The starting design is a nanobody that sits against a helical patch of ENPP4 (UniProt Q9Y6X5), touching it mainly through its CDR2 loop.

Target sequence: LPPKLLLVSFDGFRADYLKNYEFPHLQNFIKEGVLVEHVKNVFITKTFPNHYSIVTGLYEESHGIVANSMYDAVTKKHFSDSNDKDPFWWNEAVPIWVTNQLQENRSSAAAMWPGTDVPIHDTISSYFMNYNSSVSFEERLNNITMWLNNSNPPVTFATLYWEEPDASGHKYGPEDKENMSRVLKKIDDLIGDLVQRLKMLGLWENLNVIITSDHGMTQCSQDRLINLDSCIDHSYYTLIDLSPVAAILPKINRTEVYNKLKNCSPHMNVYLKEDIPNRFYYQHNDRIQPIILVADEGWTIVLNESSQKLGDHGYDNSLPSMHPFLAAHGPAFHKGYKHSTINIVDIYPMMCHILGLKPHPNNGTFGHTKCLLVDQWCI

Starting nanobody: EVQLVESGGGVVQPGRSLRLSCAASGFTVSSNWMGWVRQAPGKGLEWIGDIYSGGSRFYNPSLKSLVTISRDDSTNTLYLQMNSLRAEDTAIYYCATGKDLYSLAFDIWGKGTLVTVSS

Predicted complex (target, then binder):
């Protein structure tokens, strides 16, 4: 039988939450499997780009989902989290569920993972849920386990997405110990339910499970606002995305717009597209706008004087606060092994190896994850 | 030490609803997985559904539209809501739990409560 893999994401799960809060169920999962303490994600450190990087192994400039809000000047198309279903946006890469499903006698299933309710290269998973944030974790878990247990051809690759702790991180901020403790305890309880259900269905022994996240969360404050309207009249540009990485499409000469912005705040870096630091791998795609503004950690770019969020993400991917973790359990993985760091793009070639799939060209390095796997010599 | 006591059974007309209770002592209802099982006259045990410690619920597919399991941590009570009752729902209803969080079987059972659906 082909190996099976369930990939689970809890959105916005900052790596150091593992050290600062108690997770008895996740700790038991890790004890019998592996932990990667930090996953260095892709810039910008936002939900859509990082979820697609996990499943394609590509930097954002290569897979084309370069932000949660995008504009394509040639086609005049707009992308947002409420307008994300046009395959045009997703077709610059081939996600692993498409590759998996095209194999003989295999199918893929998805419970809410970004992009899985879109036909990509004319292919959509045989089993999927249309995205709806009102659908409970219980219902997502019930569907995904039913499909793993009862499908012909068998589901060999499945994804499961949950919106917390990201939603609560935005609402309360990561420094609100009382509220975040309650939220994280609930997530741990849900992980316990996941593991119990897999055991009760007889799936646990032969299913590989990865629990990971797309990014972390940092504290914001009304004392750390950058008022863009104070620096430039909005008539000079079209705003494609605002904070913490603003995407600026000039309506007048680009140099003039740049000059008005470059001294706007000491807490914001202003880049012409060609000057974006090479370490971001965030330059070579037409969806990246001619000017971007990158706020310092904890600073919020606003058009007026207020902000609604107490926590945010999207900042420089070198910041530990932006990093998620990865834990895994199953026949492919060692038991009780801890690893310090991998790149988020490394997850894709590892998953392809586990599933026996030939990876498409990608930015991941299989060698970075070899020590997690029982069938590999760890160097 | 661990006890489960069902209540709320009785005679009910077809088409009506009934809520059964299971009072737990010796453990917290949210610390373990729990479930409901019934046995109709002359028949074997039929699993109704479970609630896991994290609150996730799983039901017998044939009963899913007719039942809801819930719990109340403040009263340490498990509930079974049954709707649109039919004569074939006449049975002794049991609540049950595993002996610990890691058990894969119901080890500890209540005495049961009789539900009779009759016009």
């Amino acid at each position: 039988l082909p190996p099976k893999l369930l990939l689970v994401s809890f959105d916005g799960f900052r790596a150091d939450y593992l050290k600062n809060y108690e997770f008895p169920h996740l700790q038991n999962f890790i004890k019998e499997g592996v932990l990667v303490e930090h996953v260095k994600n892709v810039f910008i450190t936002k939900t859509f780009p990082n979820h697609y990087s996990i499943v394609t192994g590509l930097y954002e400039e290569s897979h084309g989902i370069v932000a949660n809000s995008m504009y394509d000047a040639v086609t005049k198309k707009h992308f947002s989290d409420s307008n994300d279903k046009d395959p045009f946006w997703w077709n610059e890469a081939v996600p692993i569920w498409v590759t998996n499903q095209l194999q003989e006698n295999r199918s893929s299933a998805a419970a809410m993972w970004p992009g899985t309710d879109v036909p990509i290269h004319d292919t959509i998973s045989s089993y999927f849920m249309n995205y709806n944030s009102s659908v409970s974790f219980e219902e997502r878990l019930n569907n995904i386990t039913m499909w793993l247990n009862n499908s012909n051809p068998p589901v060999t690759f499945a994804t499961l997405y949950w919106e917390e702790p990201d939603a609560s991180g935005h609402k309360y901020g990561p420094e609100d110990k009382e509220n975040m403790s309650r939220v994280l305890k609930k997530i741990d309880d849900l992980i316990g339910d996941l593991v119990q259900r897999l055991k009760m269905l007889g799936l646990w022994e032969n299913l590989n499970v990865i629990i990971t996240s797309d990014h972390g969360m940092t504290q914001c404050s009304q004392d750390r606002l950058i008022n863009l309207d104070s620096c430039i009249d909005h008539s000079y540009y079209t705003l494609i995305d605002l904070s913490p990485v603003a995407a600026i499409l000039p309506k007048i000469n680009r140099t003039e717009v740049y000059n008005k912005l470059k001294n706007c705040s000491p807490h914001m870096n202003v880049y012409l597209k060609e000057d974006i630091p090479n370490r971001f791998y965030y330059q070579h795609n037409d969806r990246i706008q001619p000017i971007i503004l990158v706020a310092d950690e904890g600073w919020t770019i606003v058009l007026n004087e207020s902000s609604q969020k107490l926590g945010d993400h999207g900042y420089d991917n070198s910041l530990p606060s932006m990093h998620p973790f990865l834990a895994a359990h199953g026949p492919a993985f060692h038991k009780g092994y801890k690893h310090s760091t991998i790149n988020i793009v490394d997850i894709y070639p590892m998953m392809c190896h586990i599933l026996g799939l030939k990876p498409h060209p990608n930015n991941g390095t299989f060698g970075h994850t070899k020590c997690l796997l029982v069938d590999q010599w760890c160097i | 030490e661990v006890q489960l006591v069902e209540s709320g059974g009785g005679v009910v007309q077809p088409g009506r609803s009934l809520r059964l209770s299971c009072a737990a002592s010796g453990f917290t209802v949210s610390s373990n997985w729990m479930g409901w099982v019934r046995q109709a006259p002359g028949k074997g045990l039929e699993w109704i559904g479970d609630i896991y410690s994290g609150g996730s619920r799983f039901y017998n597919p044939s009963l899913k539209s007719l039942v809801t399991i819930s719990r109340d941590d403040s009263t340490n009570t498990l509930y079974l809501q049954m709707n649109s009752l039919r004569a074939e729902d006449t049975a002794i209803y049991y609540c049950a739990t595993g002996k610990d969080l890691y058990s894969l079987a119901f080890d500890i059972w209540g005495k049961g409560t009789l539900v009779t659906v009759s016009s």

The binder's Y52 and G54 to S56 gather around target D193, R57 forms a salt bridge with target E138, and F58 lies against target L141, N142 and R197. Binder W33 in CDR1 and L104 in CDR3 both meet target M200. Numbering is sequential along each chain and follows no antibody scheme. All structures and binding changes here are computational predictions, not observations. Each round is compared with the reference, the best design so far.

## Round 1: L101Y and A105Y

Binder L101 grazes target H25 and Q196, and A105 has no lasting contact. What happens when both become tyrosine? The pair is computed to be strongly unfavorable and is dropped. No reliable pose emerges, so contacts cannot tell us why.

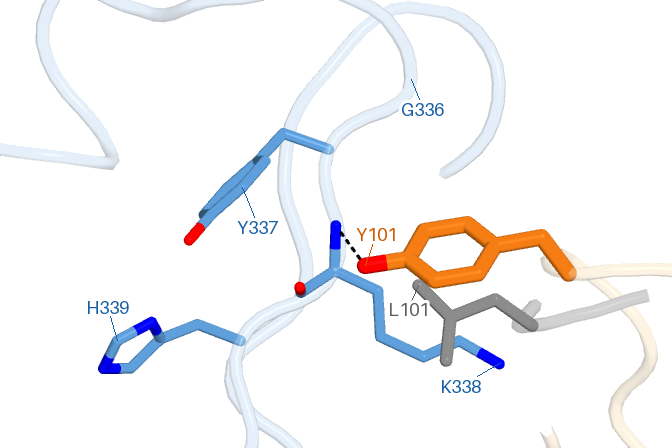
L101Y near target G336, Y337, K338 and H339, with the old side chain gray, the new one orange and the target blue. The close-ups each come from a single predicted structure, whose polar contacts are dashed; the discussion ignores those that don't recur across predictions.

## Round 2: F58D

Can aspartate stand in for binder F58, which rests on target L141, N142 and R197? This variant is predicted to bind far more weakly, so F58 stays. Its placement is uncertain, but a small charged group is probably a poor substitute for a ring covering leucine.

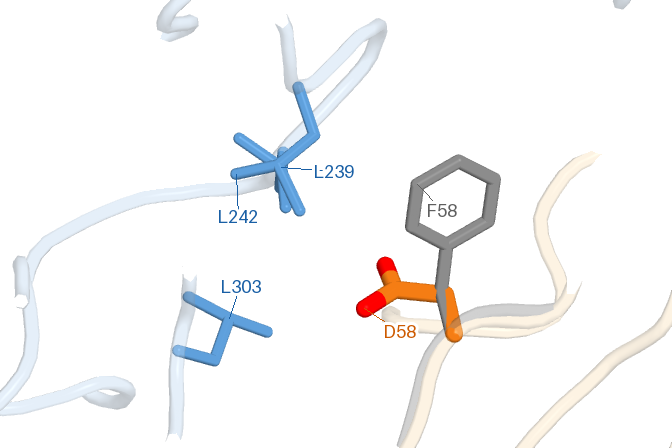
F58D with target L239, L242 and L303.

## Round 3: L101Y and L104Y

What if tyrosines replace the binder's loosely engaged L101 and its L104, which leans on target K199 and M200? Predicted binding is essentially unchanged, and the starting design remains the reference. Y101 meets target H25 and hydrogen-bonds to the backbone of G192, without evident benefit. Y104 keeps the leucine's partners.

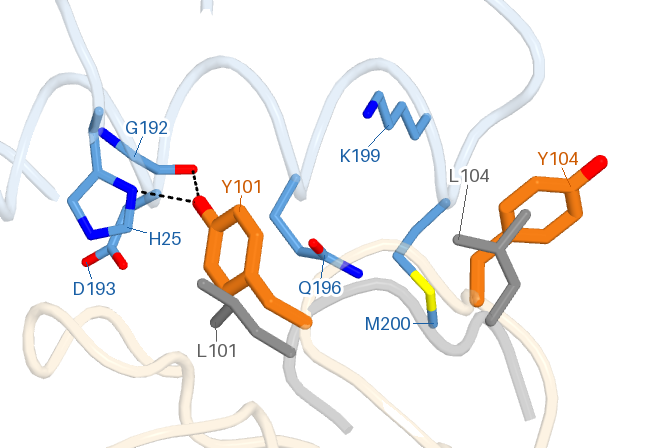
L101Y and L104Y with target H25, G192, K199 and M200.

## Round 4: S53V, L101Y, Y102D and L104I

Binder S53 brushes target H25 and D193, L101 brushes H25 and Q196, and Y102 just reaches N28, while L104 rests on K199 and M200. How do replacements at all four fare? Together they are computed to be favorable, and this becomes the reference.

V53 now lies against target D189 and makes a backbone hydrogen bond to D193. Y101 rests on target H25, I104 on M200, and D102 forms a salt bridge with K199. The charge pairing and closer packing plausibly help, though no single replacement can claim the gain.

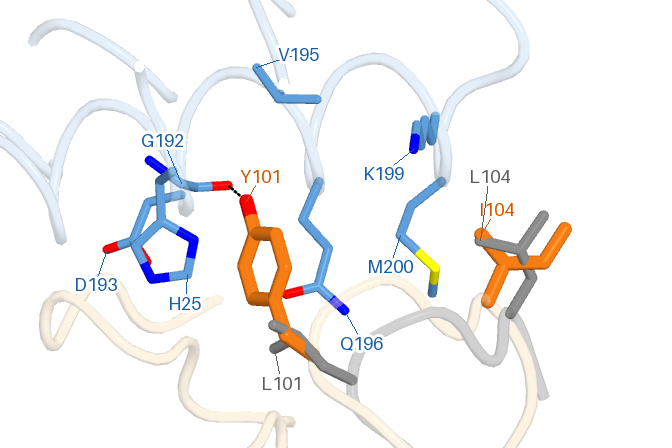
L101Y and L104I with target H25, Q196, K199 and M200.

## Round 5: G35S, V53S and T97K

Binder V53 touches target D189 and D193, whereas G35 and T97 have no stable partners. What does changing all three do? Computed binding hardly moves, and the reference stays. S53 only skims target D193, and S35 and K97 make no lasting contact, suggesting that valine's packing is not essential.

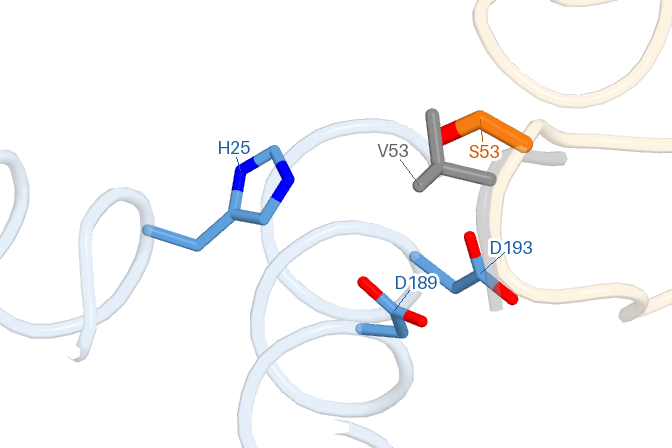
V53S with target H25, D189 and D193.

## Round 6: D102Y and I104L

Binder D102 pairs with target K199, and I104 touches M200. What if both return to their starting identities? The result is predicted to bind much more weakly and is set aside. It has no dependable pose. Losing the salt bridge may contribute, but the starting design finds a pose with these same two residues, so context seems to matter.

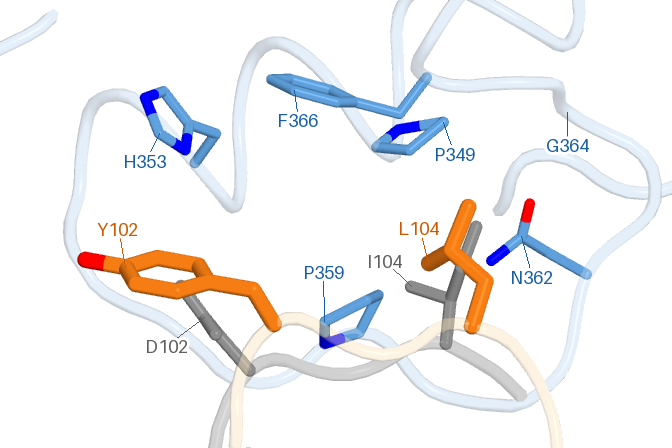
I104L and D102Y with target P349, H353, P359 and F366.

## Round 7: N32A, V53R and D102Y

Binder N32 has no steady partner, V53 sits by target D189 and D193, and D102 pairs with K199. How does the design respond to alanine, arginine and tyrosine there? The combination is computed to be highly unfavorable and is not kept. Arginine might seem suited to nearby aspartates, but there is no trustworthy pose to inspect. The replacement shared with round 6, D102Y, is a suspect, though it is not isolated.

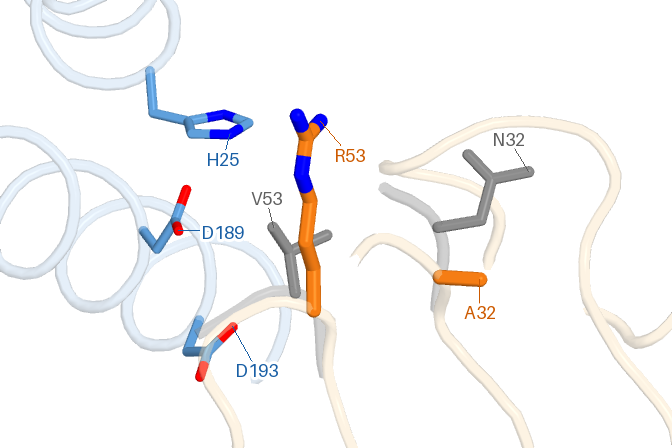
V53R and N32A with target H25, D189 and D193.

## Round 8: G35S, T97K and A105Y

None of binder G35, T97 and A105 holds on to the target. Does enlarging them matter? Predicted binding stays about level, leaving the reference in place. The new side chains find no steady partners either, which probably explains the tolerance.

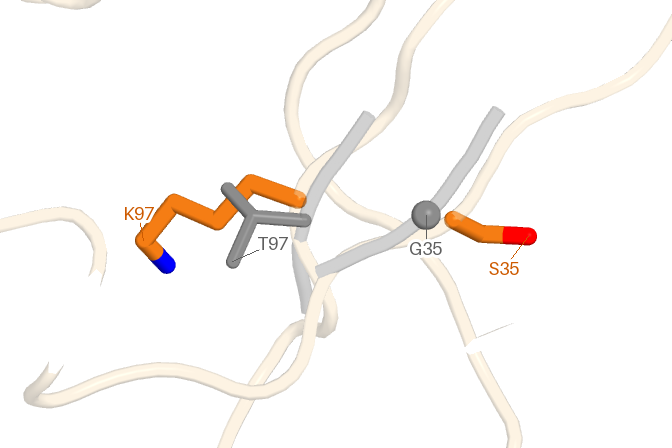
G35S and T97K, with no target residue close enough to draw.

## Round 9: S31Y, G35S, V53Y, T97K and D102E

Among these binder positions, only V53 (on target D189 and D193) and D102 (on K199) are engaged. What comes of replacing all five? The new design is predicted to bind more tightly and takes over as the reference.

Y53 spreads across target H25, D189 and G192, keeping the backbone bond to D193. Y31 grazes target K185, Y101 picks up N28, and E102 only brushes K199, so that salt bridge appears dispensable here. The broader ring at 53 is a plausible contributor, but its effect cannot be separated from the rest.

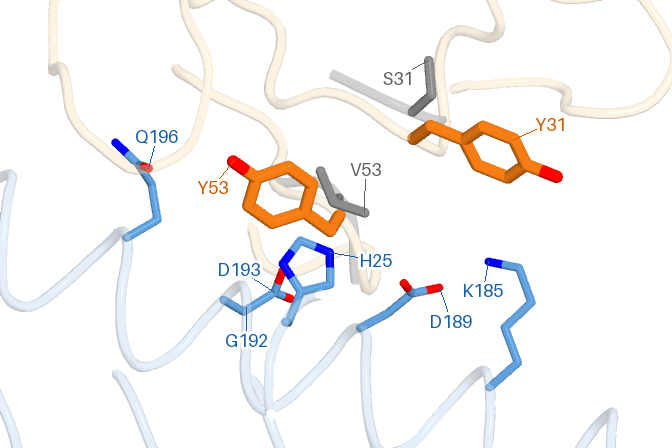
V53Y and S31Y with target H25, K185, D189, G192 and D193.

## Round 10: K99E

What does reversing the charge do at binder K99, which has no regular target contact? The replacement is computed to be roughly neutral and is not adopted. E99 also lacks a partner. Contacts shift elsewhere, with binder Y53 gaining a hydrogen bond to target Q196 and G54 losing one to K186, and these shifts may cancel.

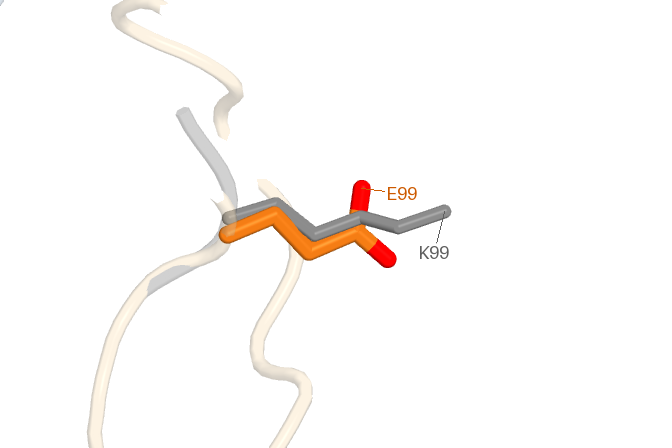
K99E, with no target residue within drawing range.

## Round 11: W33F

Binder W33 lies against target Q196 and M200. How does a smaller aromatic ring do there? Phenylalanine is computed to be favorable and joins the reference. It keeps the same partners, while binder Y31 settles onto target K185, Y53 packs against and hydrogen-bonds to Q196, and Y101 leaves N28. The gain belongs to this one replacement, perhaps because the smaller ring lets its neighbors sit closer.

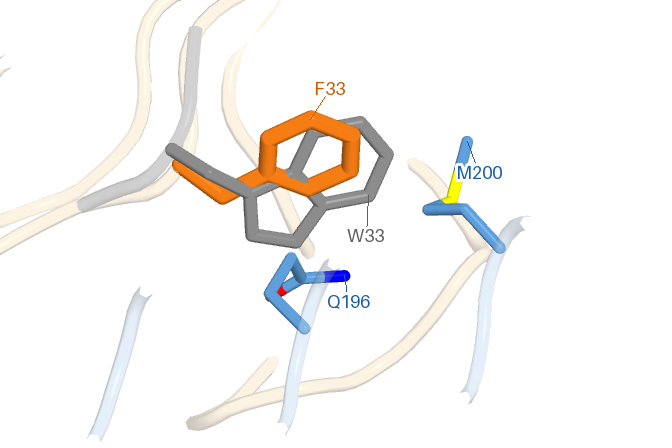
W33F with target Q196 and M200.

## Round 12: R57N

Binder R57 holds target E138 through a salt bridge and a backbone hydrogen bond. What happens with asparagine? The design is predicted to bind far more weakly, and arginine stays. N57 scarcely reaches E138, binder F58 loses target L141 and N142, and Y31 loses K185. The long, positive side chain probably anchors this edge of the interface and helps position F58.

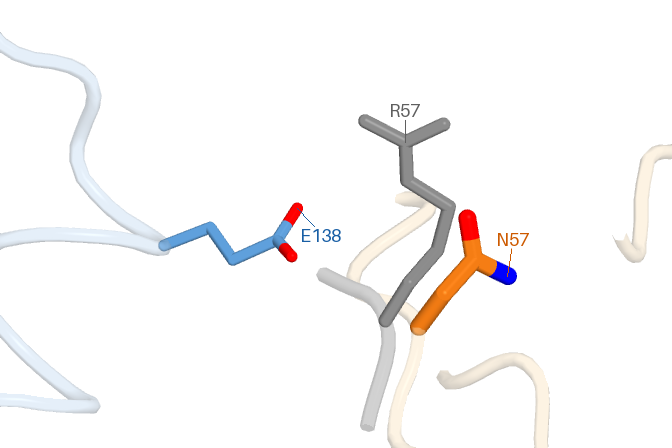
R57N with target E138.

## Round 13: Y31S, F33W and I104L

Binder Y31 rests on target K185, F33 on Q196 and M200, and I104 on K199 and M200. What if all three revert? The set is computed to be probably unfavorable, and the reference holds. S31 loses its contact, while W33 and L104 keep theirs. Binder Y101 also lets go of target P24, and E102 of H25 and V195, hinting at a looser CDR3.

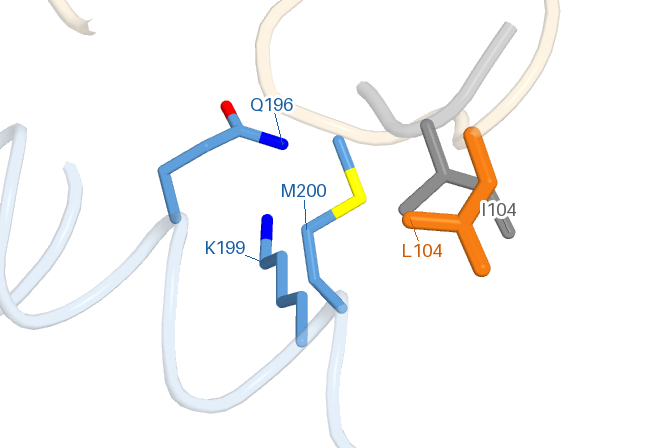
I104L with target Q196, K199 and M200.

## Round 14: Y31S, F33W and S103Y

Binder S103 makes a backbone hydrogen bond to target Q196. How does tyrosine fare there when Y31 (on K185) and F33 (on Q196 and M200) also revert? This variant is predicted to bind more weakly and is dropped.

Y103 reaches target K199, W204 and E205, hydrogen-bonding to the last. However, S31 has no partner, binder Y53 loses target Q196, and Y101 loses P24. The reversions may outweigh the new contacts, so the value of Y103 itself is unresolved.

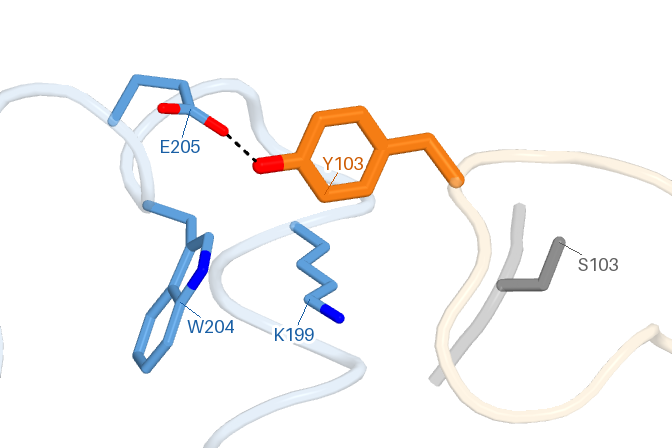
S103Y with target K199, W204 and E205.

## The final design

The best design is the one from round 11, carrying S31Y, W33F, G35S, S53Y, T97K, L101Y, Y102E and L104I relative to the start. It is predicted to bind far more tightly than the starting nanobody, with moderate confidence in the modelled interface.

Final sequence: EVQLVESGGGVVQPGRSLRLSCAASGFTVSYNFMSWVRQAPGKGLEWIGDIYYGGSRFYNPSLKSLVTISRDDSTNTLYLQMNSLRAEDTAIYYCAKGKDYESIAFDIWGKGTLVTVSS

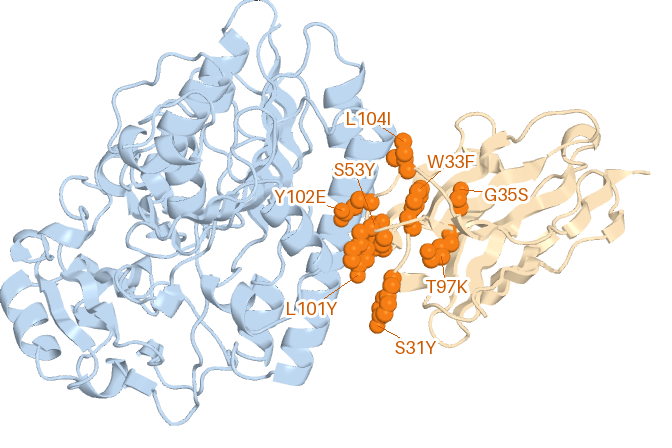
The final complex, with the target pale blue, the binder pale orange and side chains that differ from the start as orange spheres.

## What this target wants

The predictions favor a binder whose CDR2 surrounds target D193 with hydrogen bonds from positions 53 to 56, offers arginine at 57 to target E138, and lays phenylalanine at 58 over target L141, N142 and R197. At binder position 33, against target Q196 and M200, they prefer phenylalanine to tryptophan.

With support only from combined replacements, they also favor binder tyrosines at 31, 53 and 101, an acidic residue at 102 near target K199, and a hydrophobic one at 104 on M200. Binder positions 35, 97 and 99 seem to matter little. The predictions argue against asparagine at 57 and aspartate at 58 and, less certainly, against returning 102 to tyrosine.